# Side-chain substitutions in a minibinder against Thioesterase-3

The target was Thioesterase-3 from Chitinibacteraceae.

Target sequence: MPFRTEIKVRGYHLDLYGHVNNARYLEFLEEARWGMMESHGDLEWFMQRQYALVVSRIDIRYKRPATMGDLLVVETRSGAMGERHVIVEQRIVRADNGKVVAEADVTVAVIHADVQGALPMQGDIAERFQLLAGE

Starting minibinder sequence: SLELVIRLGDFELSVEADRREAVLRAEYDGPPILTFRMDPSMLRKQLDVFIDIFEKMAEELGLDLREAKEVAARFRREYGEFVRRVEERYG

Predicted complex (target, then binder):
């Protein structure tokens, strides 16, 4: 089951055309990733080990606008795992009709100040992201 | 389709569009780090968001921010004319 984050569209989200500013969708996606990590205790686990999460790639597809008063649901899940990254799959839908507003694939790597480059997706790090895939 | 490509150092910013889809990409010495896919009618309003996110990613990834800002500035200077051409060809 993907992690679900509700976002109510407010006036300050809108551009001059009355639609949600496209930068706001990226902010909604980020909020949802933070919420997912906080709800499972993973954020604290990473912080205790001085790991940081870095976004190395964003692929976003804008499909439909959203407007004042819409209730949006951001669905977030851990997807395909590579050797040194994981793809976090996200989708924004309207709660009232389920129509897709935007979809994104966000590539995330784990880093540590004492290690050059992204850490391998192995052991406990990989296990944490596998749990977020909803197994 | 129509395409605009601006390169500086290891950076490449591009936009490609046809009647059905437009794609903005930023690459650094390899595969894209940022891709926006949209309906071509959105091209005019997406540039500022794309550049803002690209520059933030360049900074966070430790890339050459001065070159990132310069390639973005060059891309911005050419973008308006590109969109006009898309609208003339496919509009």
């Amino acid at each position: 089951m993907p992690f679900r984050t509700e976002i109510k569209v407010r006036g300050y989200h809108l551009d001059l055309y009355g639609h949600v500013n496209n930068a706001r969708y990226l902010e909604f996606l980020e909020e949802a990733r933070w919420g997912m990590m906080e709800s499972h205790g993973d954020l604290e686990w990473f912080m205790q080990r001085q790991y940081a999460l870095v976004v190395s790639r964003i692929d976003i597809r804008y499909k439909r606008p959203a407007t004042m008063g819409d209730l949006l649901v951001v669905e977030t899940r851990s997807g395909a795992m590579g050797e040194r990254h994981v793809i976090v799959e996200q989708r924004i839908v309207r709660a009232d009709n389920g129509k897709v507003v935007a979809e994104a694939d966000v590539t995330v790597a784990v880093i540590h100040a004492d290690v050059q480059g992204a850490l391998p997706m192995q052991g406990d790090i990989a296990e944490r992201f596998q749990l977020l895939a909803g197994e | 389709s129509l395409e605009l490509v601006i390169r500086l150092g290891d950076f490449e910013l591009s936009v490609e569009a046809d009647r059905r889809e437009a794609v903005l990409r930023a690459e650094y010495d390899g595969p894209p780090i940022l891709t926006f896919r949209m309906d071509p009618s959105m091209l005019r309003k997406q540039l500022d968001v794309f550049i803002d996110i690209f520059e933030k990613m360049a900074e966070e990834l430790g890339l050459d921010l001065r070159e990132a800002k310069e390639v973005a500035a060059r891309f911005r200077r050419e973008y308006g004319e590109f969109v006009r051409r898309v609208e003339e060809r496919y509009g």

All structures and outcomes described here came from computation, and none was measured in the laboratory.

## 1. Lys45 to Leu and Met57 to Phe

Both substitutions lay in the binder's first helix, where Lys45 formed a salt bridge with target Asp15 and Met57 rested against target Arg57 and Ile58. The candidate was a far poorer predicted binder than the starting design, which remained the current lead. It could not be placed reliably on the target. Leucine cannot pair with a carboxylate, and a rigid ring may have fitted less well than flexible methionine, but the two effects could not be separated.

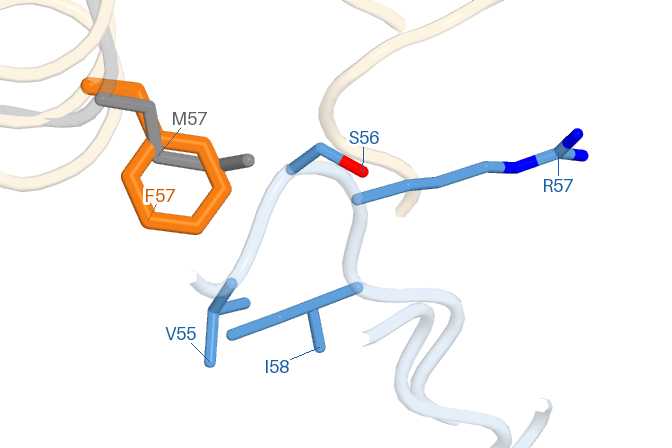
Binder Met57 to Phe beside target Val55 through Ile58, with the old side chain gray, the new one orange and target residues blue. Throughout, dashed lines are the polar contacts of just the one model drawn; the discussion ignores those that don't recur across predictions.

## 2. Pro32 to Leu and Met57 to Ser

Binder Pro32, in the loop before the fourth strand, grazed target Arg57, which binder Met57 also touched. Predicted affinity decreased sharply, and no dependable arrangement of the complex emerged. Serine was probably too short and polar to replace methionine against target Ile58, although the loop substitution may have contributed.

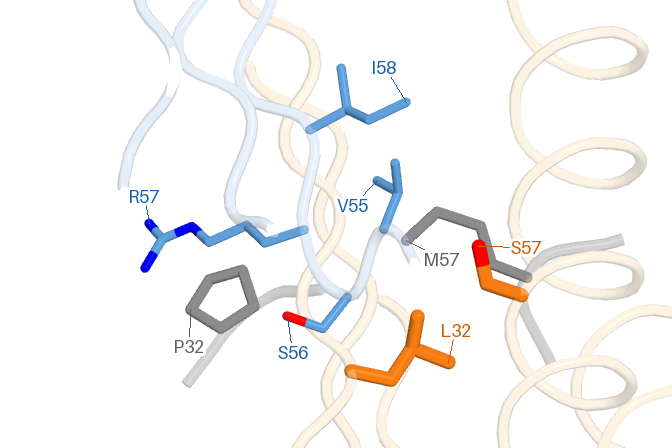
Binder Met57 to Ser and Pro32 to Leu, with target Val55 through Ile58.

## 3. Phe36 to Pro and Gln46 to His

Phe36, on the binder's fourth strand, contacted target Leu26, Ile60 and Tyr62, while Gln46 on its helix hydrogen-bonded to target Asn22. This candidate came out far behind in the prediction, with its binding geometry unresolved. Proline lacks a backbone amide hydrogen and may have distorted the strand that paired with the target. Histidine may also have failed to reproduce glutamine's reach.

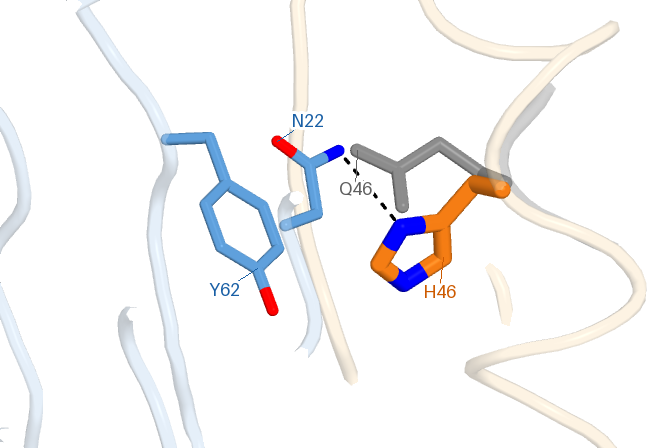
Binder Gln46 to His, with target Asn22 and Tyr62.

## 4. Glu21 to Ile

Glu21 sat in a binder loop and had no consistent contact with the target. Predicted affinity increased, and the candidate became the current lead, carrying Ile21 forward. The isoleucine made no lasting contact either, so direct interactions did not explain the gain.

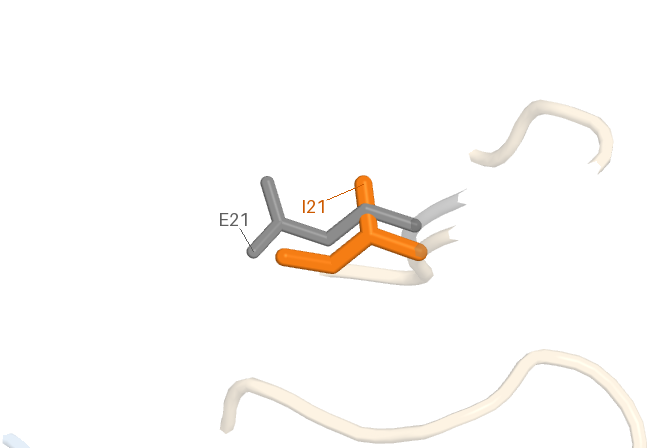
Binder Glu21 to Ile, with no target residue near enough to be drawn.

## 5. Pro32 to Tyr and Ile33 to Thr

In the current lead, the backbone of binder Pro32 hydrogen-bonded to target Arg57, and binder Ile33 paired backbone to backbone with target Ile58. The substitutions gave a much poorer predicted binder.

Tyr32 lay against target Ser56, and Thr33 made backbone bonds to both target Ser56 and Ile58. However, binder Pro31 and Met57 lost contact with target Arg57, and binder Met42 with target Tyr62. The added bond may have come at the cost of fit elsewhere.

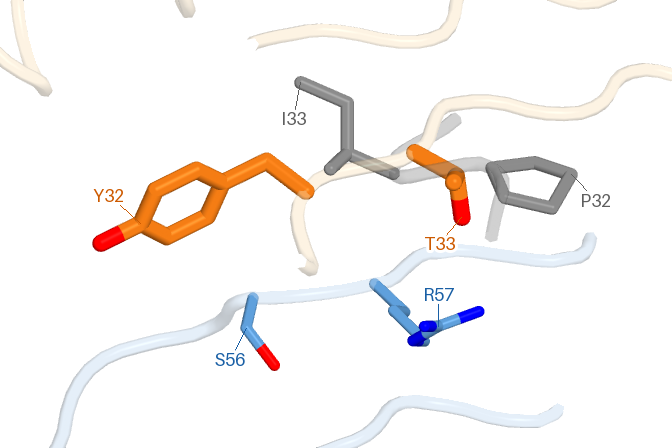
Binder Ile33 to Thr and Pro32 to Tyr, with target Ser56 and Arg57.

## 6. Ile33 to Arg and Arg37 to Leu

Binder Ile33 held one end of the paired strand to target Ile58. At the other end, binder Arg37 made backbone bonds to target Ile60 and Tyr62, formed a salt bridge with Asp59 and lay against the like-charged Arg61. The prediction put this candidate far behind.

The binder adopted a different pose. Its Leu37 met target Trp34, Leu43 and Leu53, bonding to the backbone of Leu53, while its Arg33 only brushed target Val55 through Arg57. Exchanging a salt bridge for a hydrophobic side chain may have removed a feature that kept the strands in register.

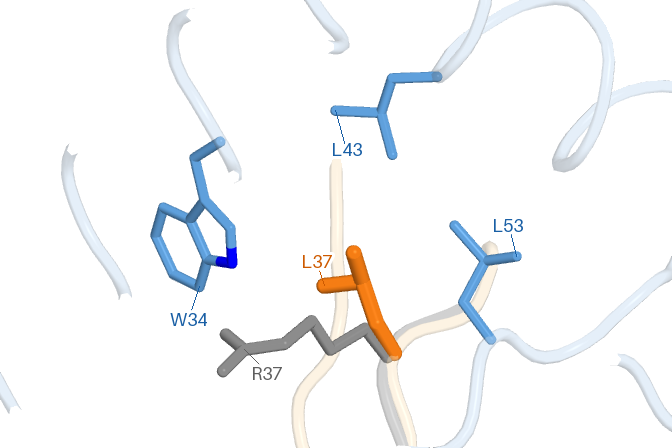
Binder Arg37 to Leu, with target Trp34, Leu43 and Leu53.

## 7. Ile33 to Met and Gln46 to Lys

Binder Ile33 bonded to the backbone of target Ile58, and binder Gln46 both touched and hydrogen-bonded to target Asn22. Predicted affinity fell steeply.

Both hydrogen bonds survived. Lys46 also reached target Tyr62, and binder Val49 gained contact with target Asn22, but binder Pro31 and Met42 parted from target Arg57 and Tyr62, respectively. Those losses, also seen in candidate 5, suggested that the binder sat less well despite keeping its bonds.

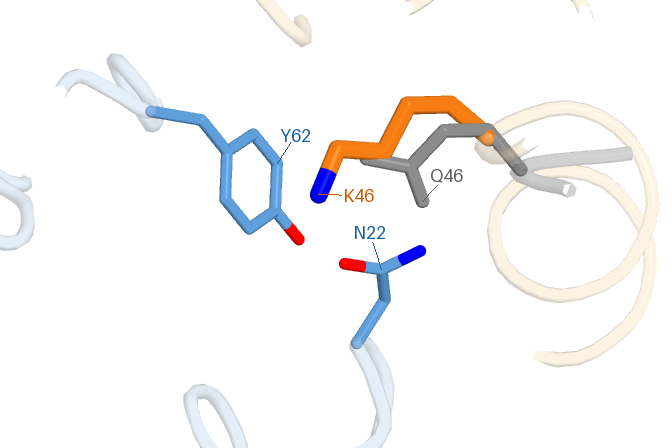
Binder Gln46 to Lys, with target Asn22 and Tyr62.

## 8. Arg37 to Leu and Met38 to Ala

Binder Arg37 supplied the salt bridge to target Asp59, while its neighbor Met38 only skimmed target Tyr62. The result was a far poorer predicted binder with no trustworthy placement. Since candidate 6 shared Leu37, loss of the arginine was a plausible common cause, though it was never tested alone.

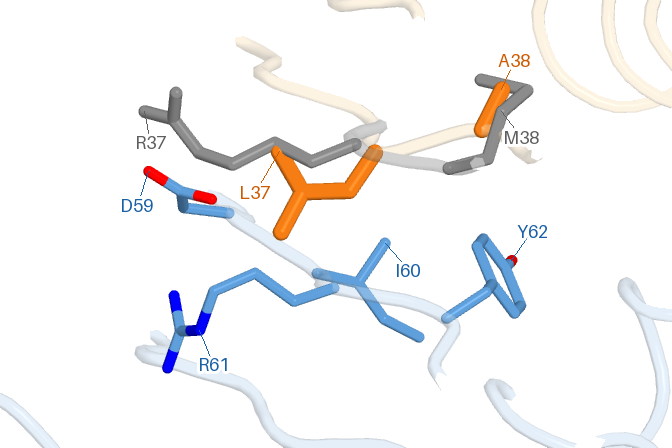
Binder Arg37 to Leu and Met38 to Ala, with target Asp59 through Tyr62.

## 9. Leu61 to Ser

Leu61, on the binder's first helix, leaned against target Ser56. Predicted affinity decreased. The new serine made only a glancing contact with target Val55, suggesting that leucine's nonpolar bulk had usefully covered this edge of the site.

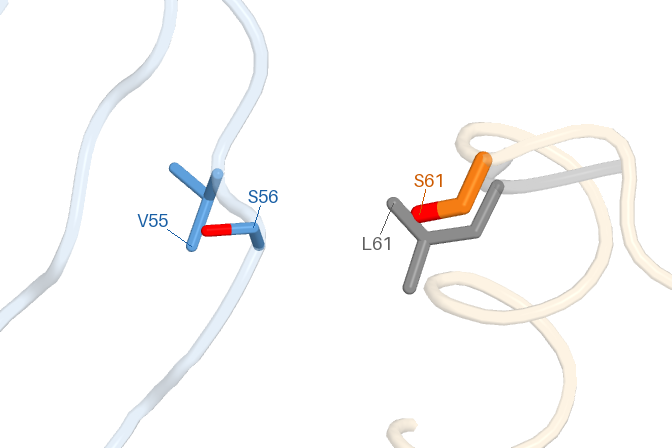
Binder Leu61 to Ser, with target Val55 and Ser56.

## 10. Ile53 to Arg

Binder Ile53 made a hydrophobic, helix-to-helix contact with target Leu26. This single substitution left the candidate far behind in the prediction. No reliable complex was obtained, probably because a long, charged side chain is costly to bury against leucine.

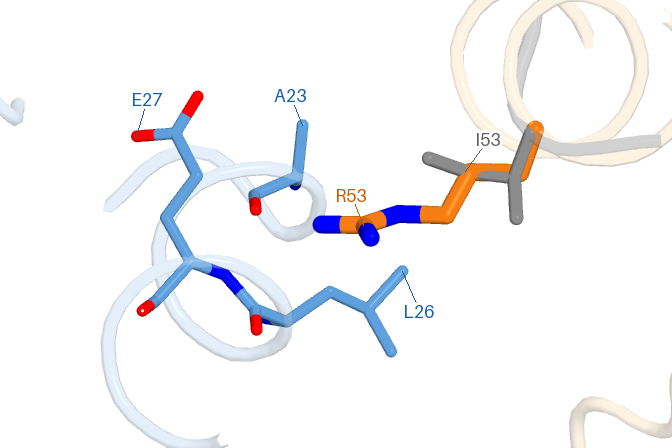
Binder Ile53 to Arg, with target Ala23, Leu26 and Glu27.

## 11. Gln46 to Asn and Glu60 to Ile

On the binder helix, Gln46 hydrogen-bonded to target Asn22, whereas Glu60 had no regular partner on the target. A large decrease in predicted affinity followed, and the binder's position became uncertain. Asparagine keeps the amide but is one methylene shorter, so it may have fallen short of its partner. An effect of Ile60 could not be excluded.

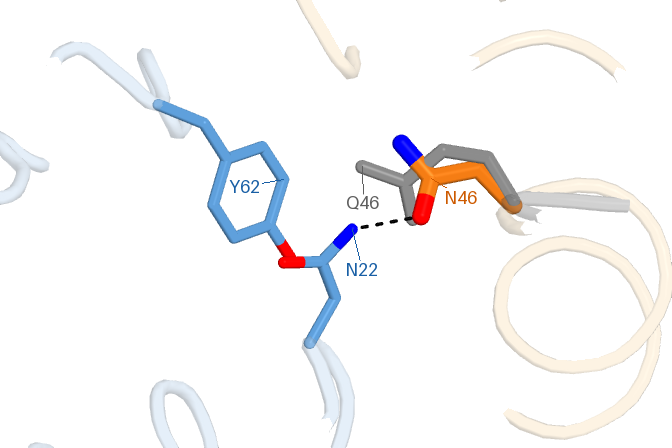
Binder Gln46 to Asn, with target Asn22 and Tyr62.

## 12. Ile33 to Leu and Phe36 to His

Binder Ile33 paired with target Ile58, and binder Phe36 sat among target Leu26, Ile60 and Tyr62. The candidate was a much poorer predicted binder and lacked a well-defined pose. Leucine favors strands less than beta-branched isoleucine does, and histidine may have lacked a suitably placed polar partner. Either could have been responsible.

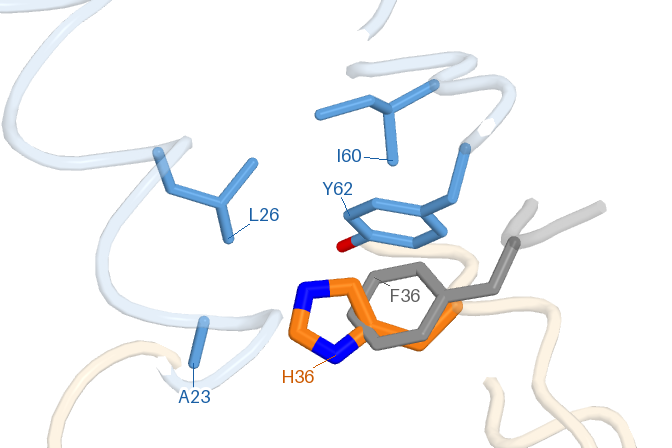
Binder Phe36 to His, with target Ala23, Leu26, Ile60 and Tyr62.

## 13. Val49 to Ile and Leu61 to Gly

Along the binder helix, Val49 touched target Ala23 and Leu61 touched target Ser56. Predicted affinity dropped markedly. Ile49 reached target Asn22 as well as Ala23, but Gly61 kept no stable contact. Glycine probably hurt, as serine had at this position, and may also have loosened the helix, although the share due to Ile49 was unknown.

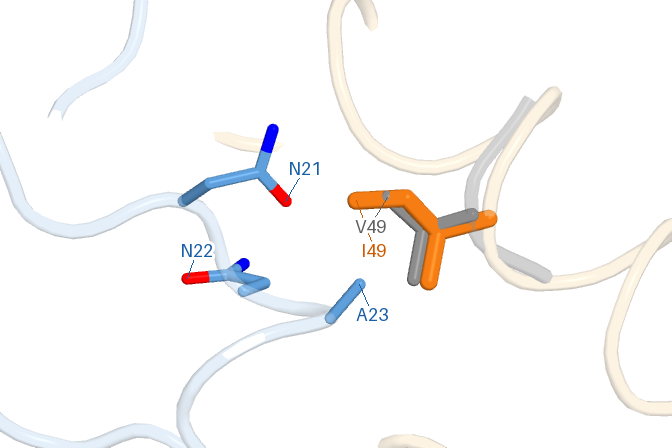
Binder Val49 to Ile, with target Asn21, Asn22 and Ala23.

## 14. Pro32 to Ser and Thr35 to Ile

Binder Pro32 bonded through its backbone to target Arg57. Binder Thr35 made backbone bonds to target Ile58 and Ile60 and lay against Asp59. The candidate came out ahead in the prediction and became the current lead, adding Ser32 and Ile35 to Ile21.

Ile35 kept the threonine's contacts. Target Arg57 now only grazed binder Ser32, lost touch with binder Pro31 and lay near the like charge of binder Arg37. These changes offered no clear reason for the gain. Isoleucine may have preserved the strand while adding nonpolar surface, but neither substitution could be credited alone.

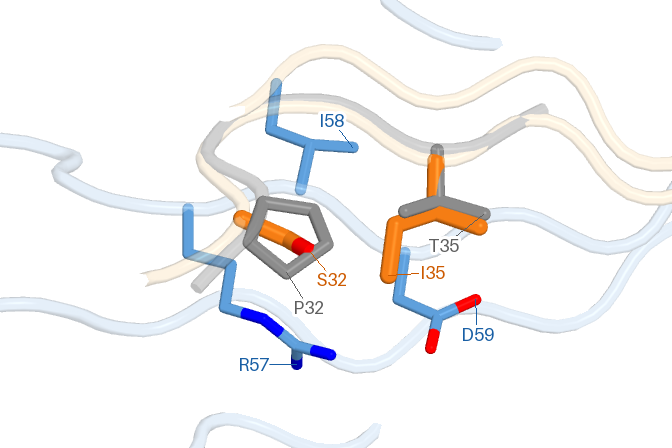
Binder Thr35 to Ile and Pro32 to Ser, with target Arg57, Ile58 and Asp59.

## 15. Phe36 to Tyr and Val49 to Phe

Binder Phe36 contacted target Leu26, Ile60 and Tyr62, near where binder Val49 met target Ala23. Predicted affinity fell far below that of the current lead, and no convincing pose was found. Enlarging two side chains that faced the same region may have overcrowded it.

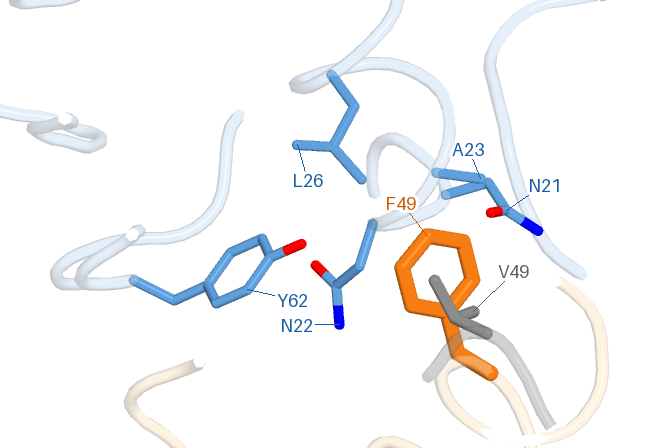
Binder Val49 to Phe, with target Asn22, Ala23, Leu26 and Tyr62.

## 16. Leu34 to Asp and Lys45 to Arg

Leu34 on the binder strand rested on target Ile58, and binder Lys45 paired with target Asp15. The prediction placed the candidate far behind and left its orientation unsettled. Arginine retained the positive charge, so an aspartate facing hydrophobic target Ile58 seemed the likelier, though unproven, cause.

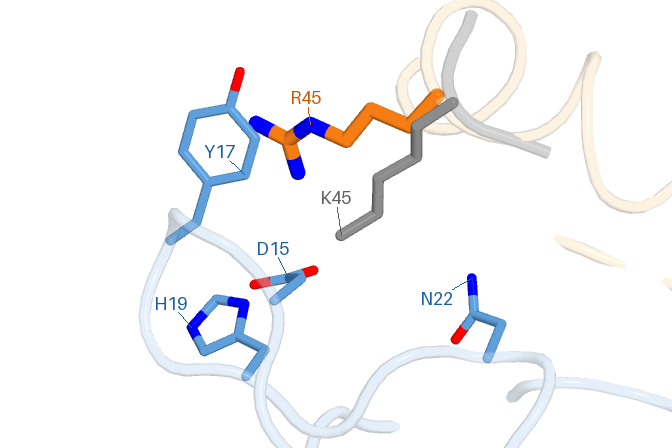
Binder Lys45 to Arg, with target Asp15, Tyr17, His19 and Asn22.

## 17. Val49 to Ile and Leu61 to His

Binder Val49 and Leu61 contacted target Ala23 and Ser56, respectively. The candidate was a poorer predicted binder.

Ile49 again added target Asn22. His61 touched target Val54 and Ser56 and hydrogen-bonded to the backbone of Val55, while binder Met57 also reached target Ser56. The added contacts did not explain the decline, which might have reflected crowding or the cost of stripping water from histidine.

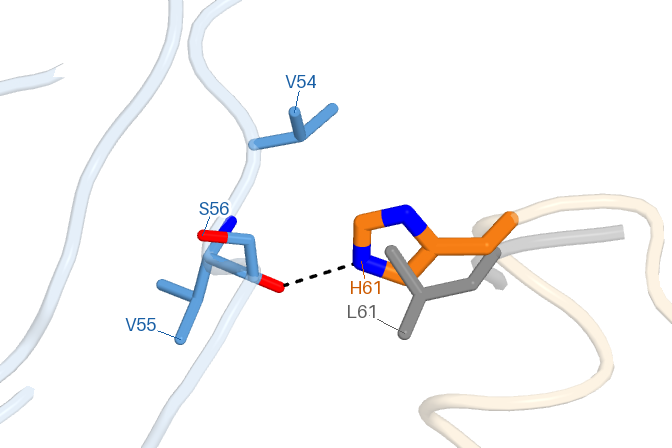
Binder Leu61 to His, with target Val54, Val55 and Ser56.

## 18. Phe36 to Glu and Ile51 to Val

Binder Phe36 lay against target Leu26, Ile60 and Tyr62, while Ile51 in the binder helix made no persistent target contact. Predicted affinity increased, and both substitutions passed into the current lead.

Glu36 gave up target Leu26, retained Ile60 and Tyr62, and hydrogen-bonded to that tyrosine. Binder Met38 also settled against target Tyr62, and binder Arg37 was no longer close to target Arg57. Glutamate's methylenes plausibly preserved some packing while its carboxylate accepted the hydrogen bond. Val51 stayed off the interface, but an indirect contribution remained possible.

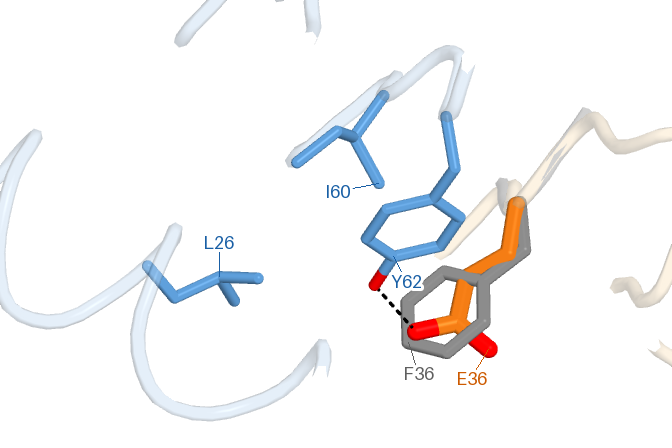
Binder Phe36 to Glu, with target Leu26, Ile60 and Tyr62.

## The resulting design and the target's preferences

Candidate 18 was the best overall, a far better predicted binder than the starting design, with a confidently modelled interface. It carried Glu21 to Ile, Pro32 to Ser, Thr35 to Ile, Phe36 to Glu and Ile51 to Val.

Final sequence: SLELVIRLGDFELSVEADRRIAVLRAEYDGPSILIERMDPSMLRKQLDVFVDIFEKMAEELGLDLREAKEVAARFRREYGEFVRRVEERYG

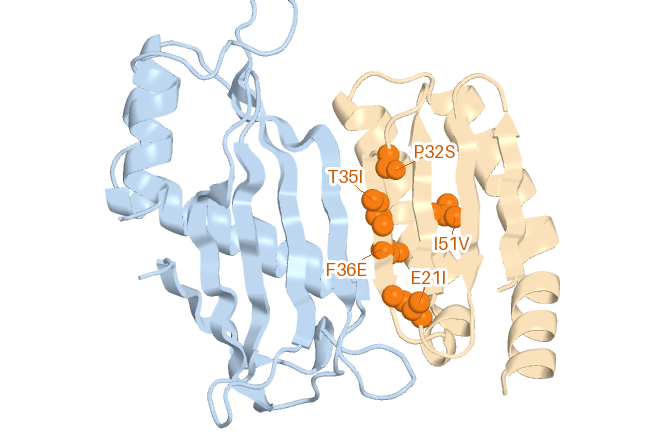
The final complex, with the target pale blue, the binder pale orange and side chains that differ from the start as orange spheres.

The predictions favored a binder strand, spanning positions 33 to 38, laid along target Ile58 through Tyr62 and held by backbone hydrogen bonds. Its best form began with hydrophobic Ile33, Leu34 and Ile35. It continued with Glu36 as a hydrogen-bond acceptor for target Tyr62, Arg37 as a positive partner for target Asp59, and Met38 for packing against the tyrosine.

On the binder helix, they favored positive Lys45 opposite target Asp15 and Tyr17, the long amide of Gln46 at target Asn22, and compact Val49 at target Ala23. Nonpolar Ile53, Met57 and Leu61 covered target Leu26 and Ser56 through Ile58.

Single substitutions argued most directly against arginine at binder position 53 and serine at 61. Paired substitutions argued less decisively against removing either salt bridge, replacing binder Ile33, Gln46 or Met57, enlarging Val49, placing aspartate at 34, or placing proline, histidine or tyrosine at 36. Extra contacts alone did not ensure higher predicted affinity, and every gain left the strand pairing and both salt bridges intact.